# Side chains at the interface of a nanobody and a CopG family protein

A phenylalanine sits in a loop near the C-terminus of our target, offering a broad aromatic face beside a helical surface of leucines and acidic residues. The target is a CopG family ribbon-helix-helix protein from the Rhizobium/Agrobacterium group, and the binder is a 117-residue nanobody. All structures and binding effects described here are computed, and none is measured.

Target sequence: MHLAENDNAATLTLVTNEETVARYRALRKQLDVESDAELVDLALEARDHSSLRTAANATQTKMATSLSLTLPRETLATLAEERMRTGKSYEETIREALRMLASLALSEPAFTAIELAS

Starting nanobody: QVQLVESGGGLVQAGDSLRLSCAASGRTYSLQGIGWFRQAPGKERERVASINLGSGSIDYADSVKGRFTISRDNAKRTLYLQMNTLKPEDTAVYYCAARDMFGRSYWGQGTQVTVSS

Modelled complex:
């Protein structure tokens, strides 16, 4: 883990698979987020929102590609707390979170007057 | 997580135009839909116009088609409703509302539009 860009943020470098990097970039464009922090925060919430977890059959991909994220101290603290709670690496946590976010981002929104009126 | 604030309401005469604004702040990147709703005294709240933020699709209530135009400025995080050829039956409190990808709904406090004959 590479930290220490400044007091407010640091660069976290993950060694992950090509699919995760491609997913990250696609989500970054699709959601028009302004920072790594916004995307990671949204991904972590998407994971908590869904009861679905990463399926075991997704574990055979080669882990040889780097993903560098500039994250604020607050987000890094959240990731550290998740690692303490779950025992999963930062890479595993973020990879799973991005999968969940991609699933939600592909959903057609149900946007009706009845839903918004209630 | 998301705050919506409407402005631009007022008292106008039939045939006049009015533009409503909705300033959005907070986690706006999580939104999947945003739109304008209205509620006249003694009536149910109804959708006026909405945008699906994923597809860009726009939908209007039949009663306002051809007269009202919804638009947005992503840089300013602002939603607009241009209301042309206003009629007394357009009198209502107009609300900006949005829904995020987690199913949460957000409502502004509303802005009064009154159209006199």
């Amino acid at each position: 883990m590479h930290l220490a860009e400044n007091d407010n943020a640091a660069t976290l470098t993950l060694v992950t698979n090509e699919e995760t990097v491609a997913r990250y970039r696609a989500l970054r464009k699709q959601l028009d987020v302004e920072s790594d922090a916004e995307l990671v925060d949204l991904a972590l919430e998407a994971r908590d929102h869904s009861s679905l977890r990463t399926a075991a059959n997704a574990t055979q991909t080669k882990m040889a590609t780097s993903l560098s994220l500039t994250l604020p101290r607050e987000t890094l603290a959240t990731l550290a707390e998740e690692r303490m709670r779950t025992g999963k690496s930062y890479e595993e946590t973020i990879r799973e979170a991005l999968r969940m976010l991609a699933s939600l981002a592909l959903s057609e929104p149900a946007f009706t007057a009845i839903e918004l009126a209630s | 997580q998301v705050q919506l604030v409407e402005s631009g309401g007022g008292l106008v005469q039939a045939g006049d135009s009015l533009r409503l604004s909705c300033a959005a702040s907070g986690r706006t990147y999580s939104l999947q839909g945003i739109g304008w709703f209205r509620q006249a005294p003694g009536k149910e709240r109804e959708r006026v116009a909405s945008i699906n933020l994923g597809s860009g699709s726009i939908d209007y209530a039949d009663s306002v088609k051809g007269r009202f135009t919804i638009s947005r400025d992503n840089a300013k995080r602002t939603l607009y409703l241009q209301m042309n050829t206003l009629k007394p039956e357009d009198t209502a409190v107009y609300y900006c509302a949005a829904r995020d990808m987690f199913g949460r709904s957000y409502w502004g406090q509303g802005t009064q539009v009154t159209v006199s004959s």

Numbering runs sequentially along each chain and follows no antibody scheme. Mutations are always in the binder, and each mutant is compared with the baseline, the best design so far.

At the start, that phenylalanine, target F111, lies against binder S50 and R99. Binder Y29, M101 and F102 gather around target L42, while binder R27 and R104 form salt bridges to target E45. The binder's framework residues F37 and W107 meet target L116.

## F102Y

With F102Y on the binder, predicted affinity decreases relative to the baseline. In CDR3, F102 rests on target L42, E45, A46, H49 and L104. Tyrosine keeps these neighbours and adds a hydrogen bond to the L42 backbone. Elsewhere, binder Y29 trades target V33 for D41, and binder R77 loses its salt bridge to target E34. The new bond may not repay those losses and the cost of burying a hydroxyl.

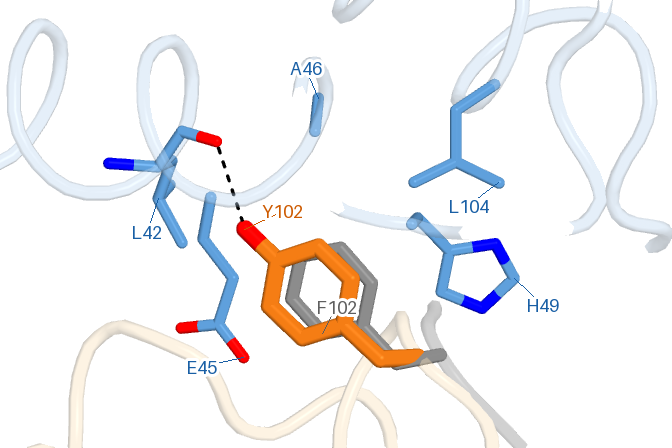
F102Y near target L42, E45, A46, H49 and L104, with the old side chain in gray, the new one in orange and target residues in blue. Each close-up shows one of several predicted models, with close polar atoms joined by dashes; the description keeps to bonds found in a majority of the models.

## S30T

For the S30T mutant, the interface is predicted to bind worse. S30 in CDR1 only grazes target L42, whereas threonine, with its extra methyl group, settles against it. That added contact does not explain the decline.

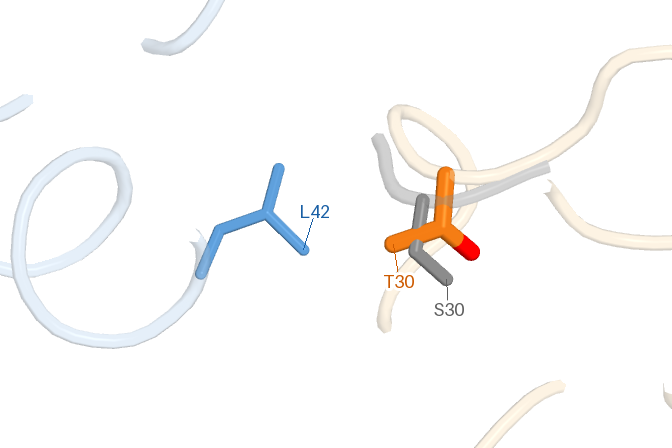
S30T beside target L42.

## S105V

The S105V mutant probably binds about equally, according to the prediction. S105 in CDR3 just brushes target E115, and valine makes no lasting contact, so there seems to be little at stake.

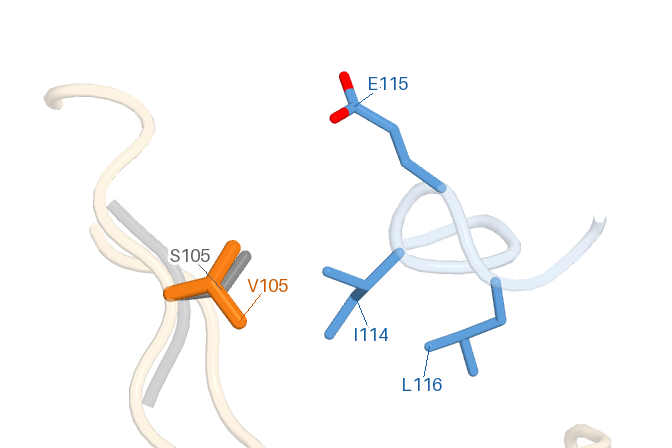
S105V with target I114, E115 and L116.

## F102D

Assuming the binder acquires F102D, the complex is expected to be far less stable. The ring's contacts around target L42 and A46 give way to a model with no reliable binding arrangement. Aspartate likely fails to cover this nonpolar surface and brings a negative charge close to target E45.

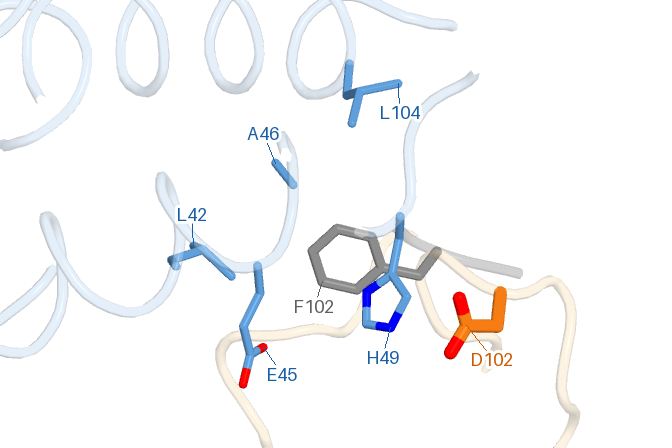
F102D with target L42, E45, A46, H49 and L104.

## R104D

After R104D, the modelled interface is plausibly less stable. This CDR3 arginine pairs with target E45, but with aspartate the binder cannot be placed with confidence. Reversing the charge presumably turns attraction into repulsion.

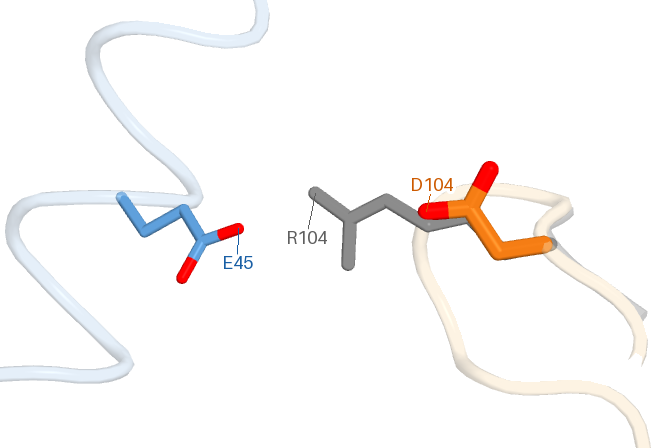
R104D and target E45.

## G35Y/I51R/R99L/R104S

With G35Y/I51R/R99L/R104S, predicted affinity falls far below the baseline. In the baseline, binder G35 and I51 skim target F111, R99 lies against it, and R104 pairs with target E45. The mutant has no dependable docked structure. Both the F111 surroundings and the salt bridge are altered, so we cannot blame any single mutation.

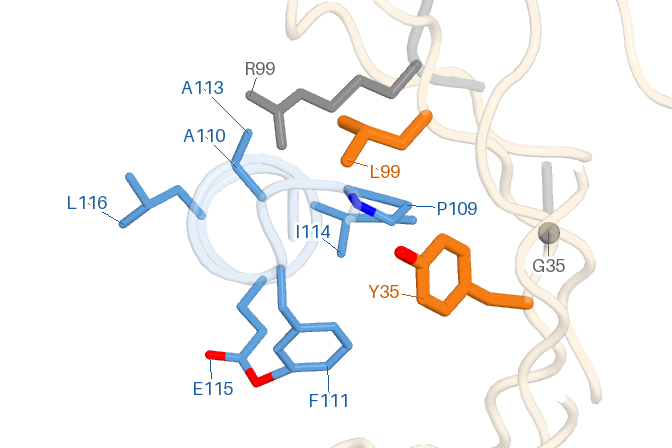
R99L and G35Y beside the target stretch from P109 to L116.

## Y29Q

The Y29Q interface is predicted to bind worse. In CDR1, Y29 spans target V33, E38 and L42, while glutamine leaves the binding geometry uncertain. A flexible amide is probably a poor substitute for a broad ring against valine and leucine.

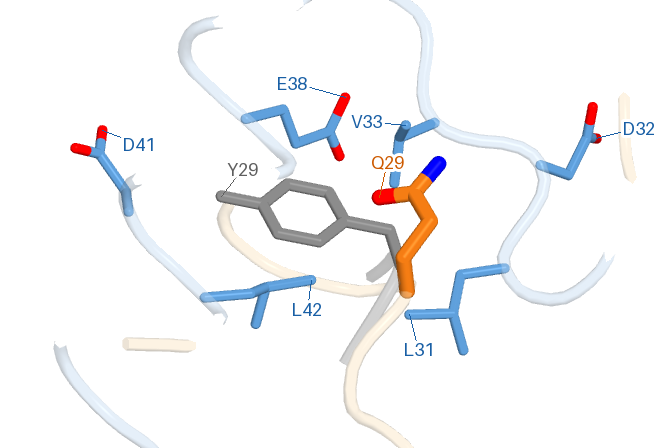
Y29Q with target L31, D32, V33, E38, D41 and L42.

## S30D/S50N/A98G/F102S

The S30D/S50N/A98G/F102S mutant probably binds far worse, by prediction, and no trustworthy complex emerges. Originally, binder S30 lies at the edge of target L42, S50 and A98 border target F111, and F102 covers the helical patch. Losing that ring is a reasonable suspect, although its effect is not isolated here.

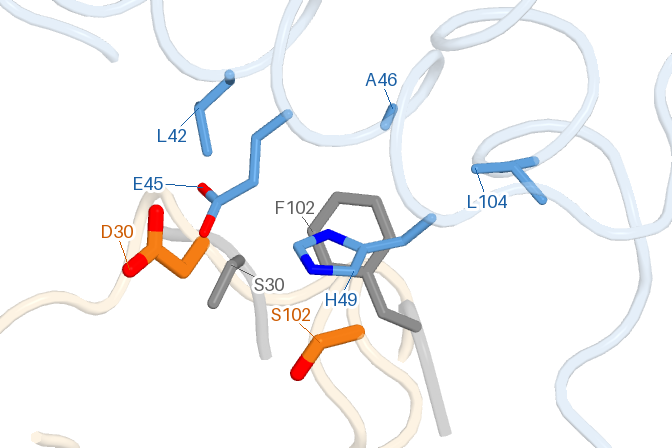
F102S and S30D with target L42, E45, A46, H49 and L104.

## S105N

Given S105N, the complex is expected to be about as stable as before. Asparagine leans on target I114, where serine only brushed target E115. As with valine, this appears to be a tolerant, peripheral position.

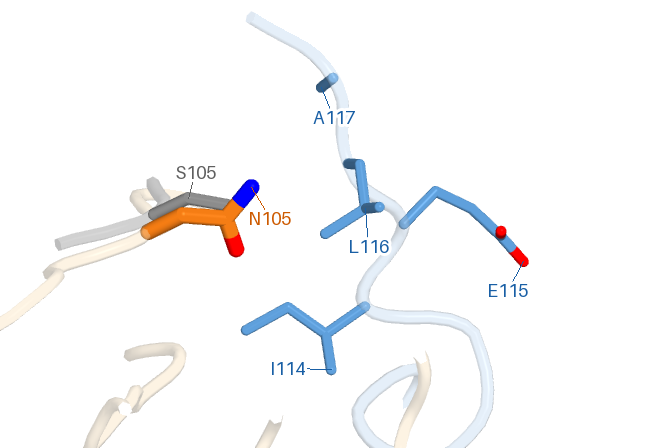
S105N with target I114, E115, L116 and A117.

## R104Y

The interface after R104Y is plausibly far less stable, and the model finds no convincing placement. Tyrosine cannot form arginine's salt bridge to target E45. Since both an acid and a neutral ring fare poorly, we infer that arginine's charge and reach are useful in this baseline.

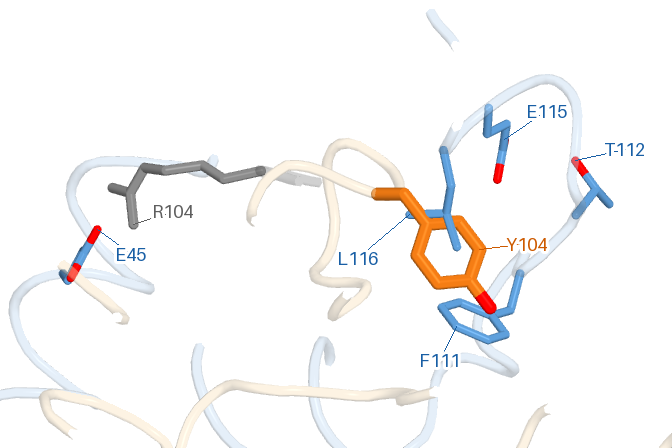
R104Y, laid onto the earlier design's pose, with target E45, F111, T112, E115 and L116.

## Y29L/I51S/F102I/R104K

With Y29L/I51S/F102I/R104K, predicted affinity drops steeply, and the docking becomes unreliable. The mutations remove both rings that meet target L42, trim a CDR2 residue near target F111, and shorten a partner of target E45. Preserving hydrophobicity and charge is apparently not enough, so shape may matter too.

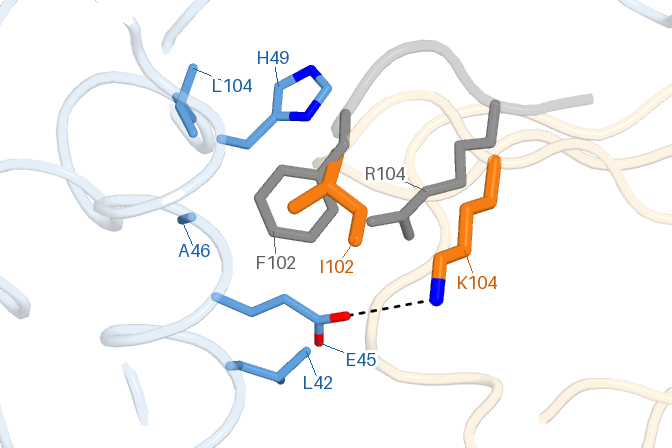
F102I and R104K with target L42, E45, A46, H49 and L104.

## G33R/S50K/A98T/R99L

For G33R/S50K/A98T/R99L, the interface is predicted to bind far worse. All these binder positions border target F111, with S50 and R99 in closest contact, and the mutant yields no credible arrangement. Long, charged newcomers may crowd the ring, though losing R99 could also contribute.

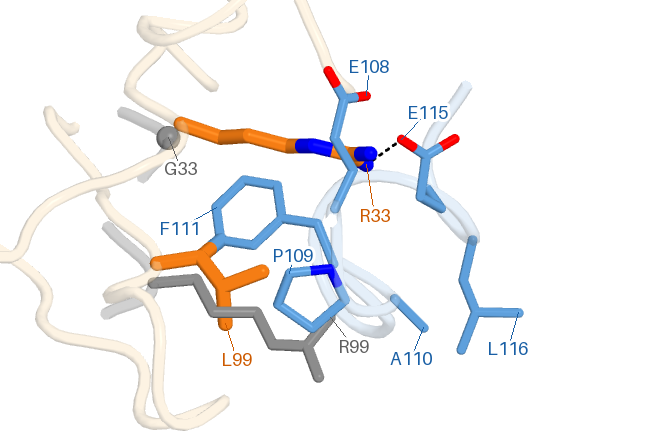
R99L and G33R with target E108, P109, A110, F111, E115 and L116.

## Y29H/G33R/A97I/M101I

The Y29H/G33R/A97I/M101I mutant probably binds worse in the model. Binder H29 hydrogen-bonds to the backbone of target L31 and D32 but gives up tyrosine's contacts with E38 and L42. Binder R33 now lies against target F111 and bonds to the P109 backbone, and binder I97 reaches target E115.

Meanwhile, binder I101 only grazes target L101 and L104, whereas methionine rested on both and on L42. Weaker coverage of the leucines may outweigh the new contacts.

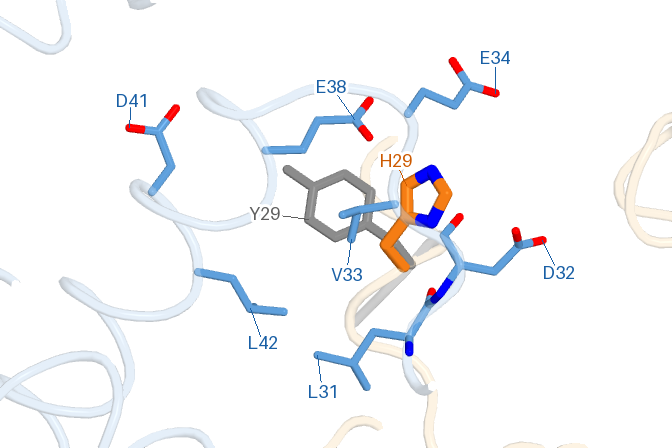
Y29H with target L31, D32, V33, E34, E38, D41 and L42.

## G35Y

Assuming the binder acquires G35Y alone, the complex is expected to be about as stable as before. Tyrosine in CDR1 rests on target F111, which glycine scarcely reached, without evident benefit. This mutation therefore cannot by itself account for the large decline in the earlier combination.

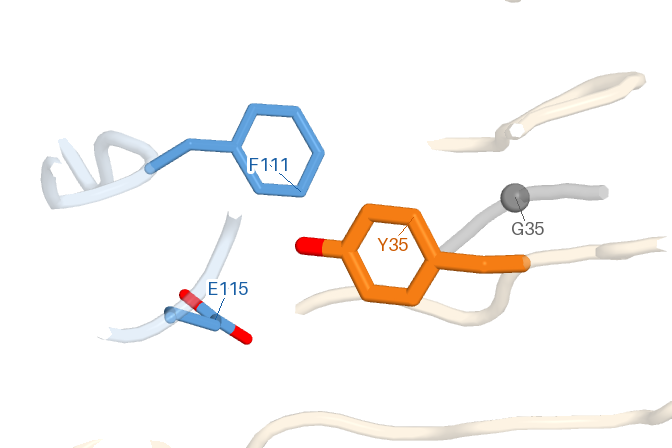
G35Y with target F111 and E115.

## G54I

After G54I, the modelled interface is plausibly more stable, and this mutant becomes the baseline. Glycine in CDR2 has no lasting target contact, while isoleucine lightly touches target Q30, L31 and A105. Target F111 exchanges binder S50 for N52, binder Q32 leaves target P109, and binder Y29 and F37 gain target D41 and A117, respectively. The benefit may come from both the added nonpolar surface and this resettling.

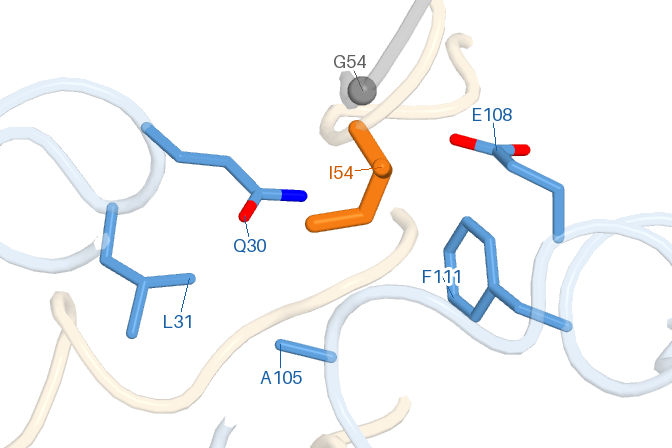
G54I with target Q30, L31, A105, E108 and F111.

## G33I/N52Y/S55T/F102M

With G33I/N52Y/S55T/F102M added to G54I, predicted affinity increases, and all of these mutations are carried forward. Binder I33 rests on target F111, which glycine only skimmed. Binder Y52 lies along target E108 and hydrogen-bonds to the P109 backbone, replacing asparagine's contact with F111. Binder T55 meets target L106 and bonds to E108, where serine had no steady partner. Binder M102 keeps the ring's neighbours except target L104.

The binder also shifts: its Q32 gains hydrogen bonds to target S107 and the L104 backbone, while its R27 and Y29 release target D41. A closer fit to the target's loop is a likely explanation, but no mutation can take sole credit.

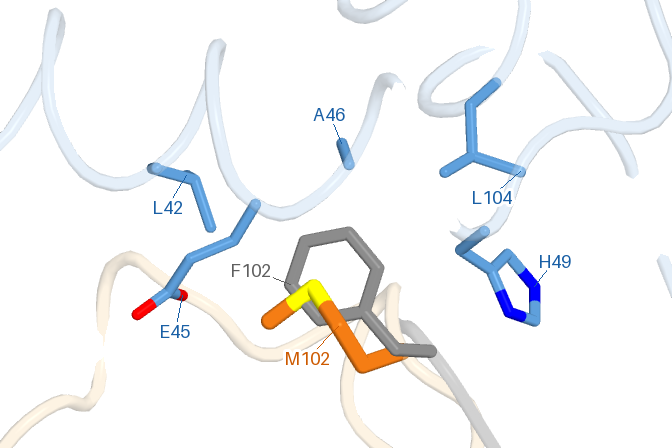
F102M with target L42, E45, A46, H49 and L104.

## M101Y

For the M101Y mutant, the interface is predicted to bind better, making it the new baseline. By this stage, methionine in CDR3 contacts target L104 and A105. Tyrosine keeps both and extends to L31, L42 and L101, while binder R99 gains a hydrogen bond to the target's P109 backbone. The broad ring seems to fill this leucine-rich patch more completely.

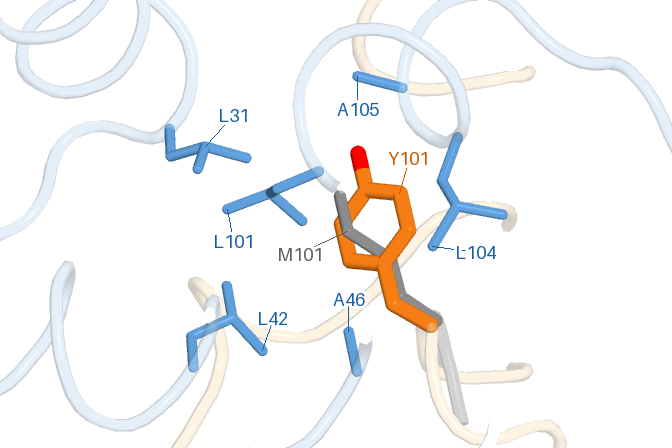
M101Y with target L31, L42, A46, L101, L104 and A105.

## I54P

The I54P mutant probably binds far worse, the prediction suggests. Isoleucine now sits firmly against target Q30, L31 and A105, whereas proline only grazes Q30. Binder Y29 loses target L42, and binder Q32 loses hydrogen bonds to target L104 and S107, although contacts with target D41 return. Like glycine, proline lacks isoleucine's reach, and it may also distort CDR2.

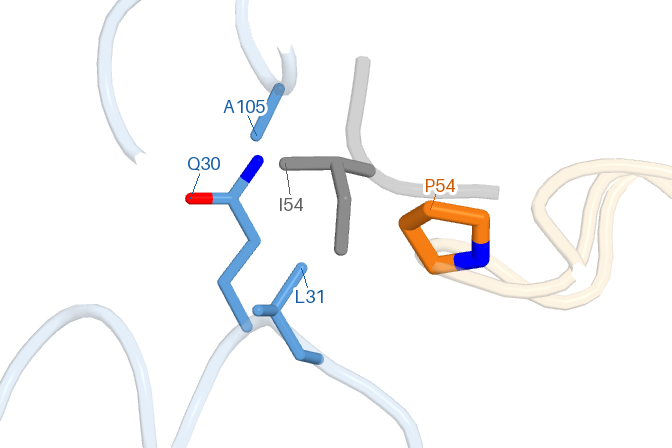
I54P with target Q30, L31 and A105.

## Y29F/S30F/T55N/S105N

Should the binder acquire Y29F/S30F/T55N/S105N, the complex is expected to be far less stable, and no placement is well supported. In the baseline, binder Y29 and S30 adjoin target L42, T55 engages target L106 and E108, and S105 touches target L116. Crowding at position 30 or disruption at 55 could be responsible, but the effects cannot be separated.

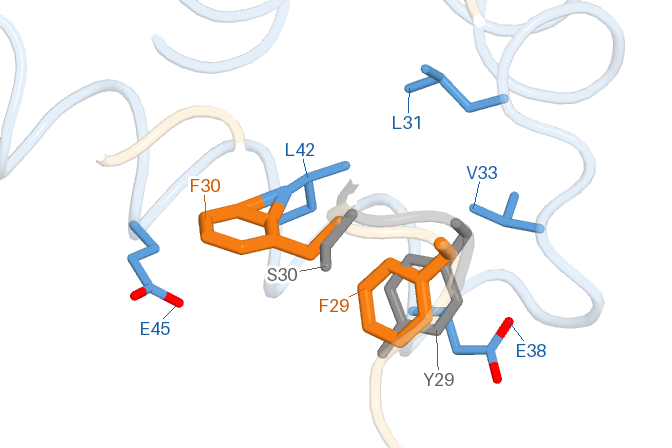
Y29F and S30F with target L31, V33, E38, L42 and E45.

## The resulting design

The best design carries G33I/N52Y/G54I/S55T/M101Y/F102M. Its interface is modelled with confidence, and its predicted binding is far better than that of the starting nanobody.

Final sequence: QVQLVESGGGLVQAGDSLRLSCAASGRTYSLQIIGWFRQAPGKERERVASIYLITGSIDYADSVKGRFTISRDNAKRTLYLQMNTLKPEDTAVYYCAARDYMGRSYWGQGTQVTVSS

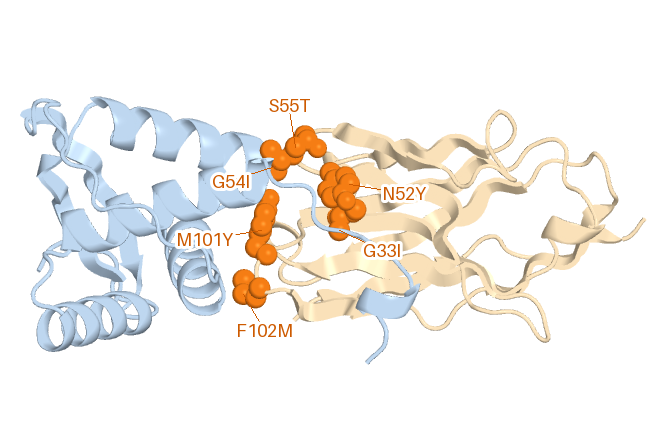
The whole final complex, with the target in pale blue, the binder in pale orange and side chains that differ from the start as orange spheres.

## What this target wants from a binder

On the target's helical surface, the predictions favor broad, largely nonpolar side chains. Tyrosine at binder 101 covers the leucine cluster, and isoleucine at 54 reaches target L31 and A105. Tyrosine at 29 and phenylalanine or methionine at 102 cover the region around target L42.

Along the target's loop, they favor close packing combined with hydrogen bonds. Binder I33, Y52 and T55, tested only as part of a group, engage the stretch from target L106 to F111, alongside binder Q32 and R99. Framework F37 and W107 cover target L116.

Near the target's acids, the favored design retains arginines: binder R27 pairs with target E45, R77 with D32 and E34, and R99 with E115. Binder R104 is also worth keeping, although its early salt bridge is absent from the final model.

The predictions disfavor aspartate or tyrosine at binder 102 and 104, glutamine at 29, threonine at 30 and proline at 54. Added contact alone is no guarantee of improvement, as positions 30, 35 and 105 show.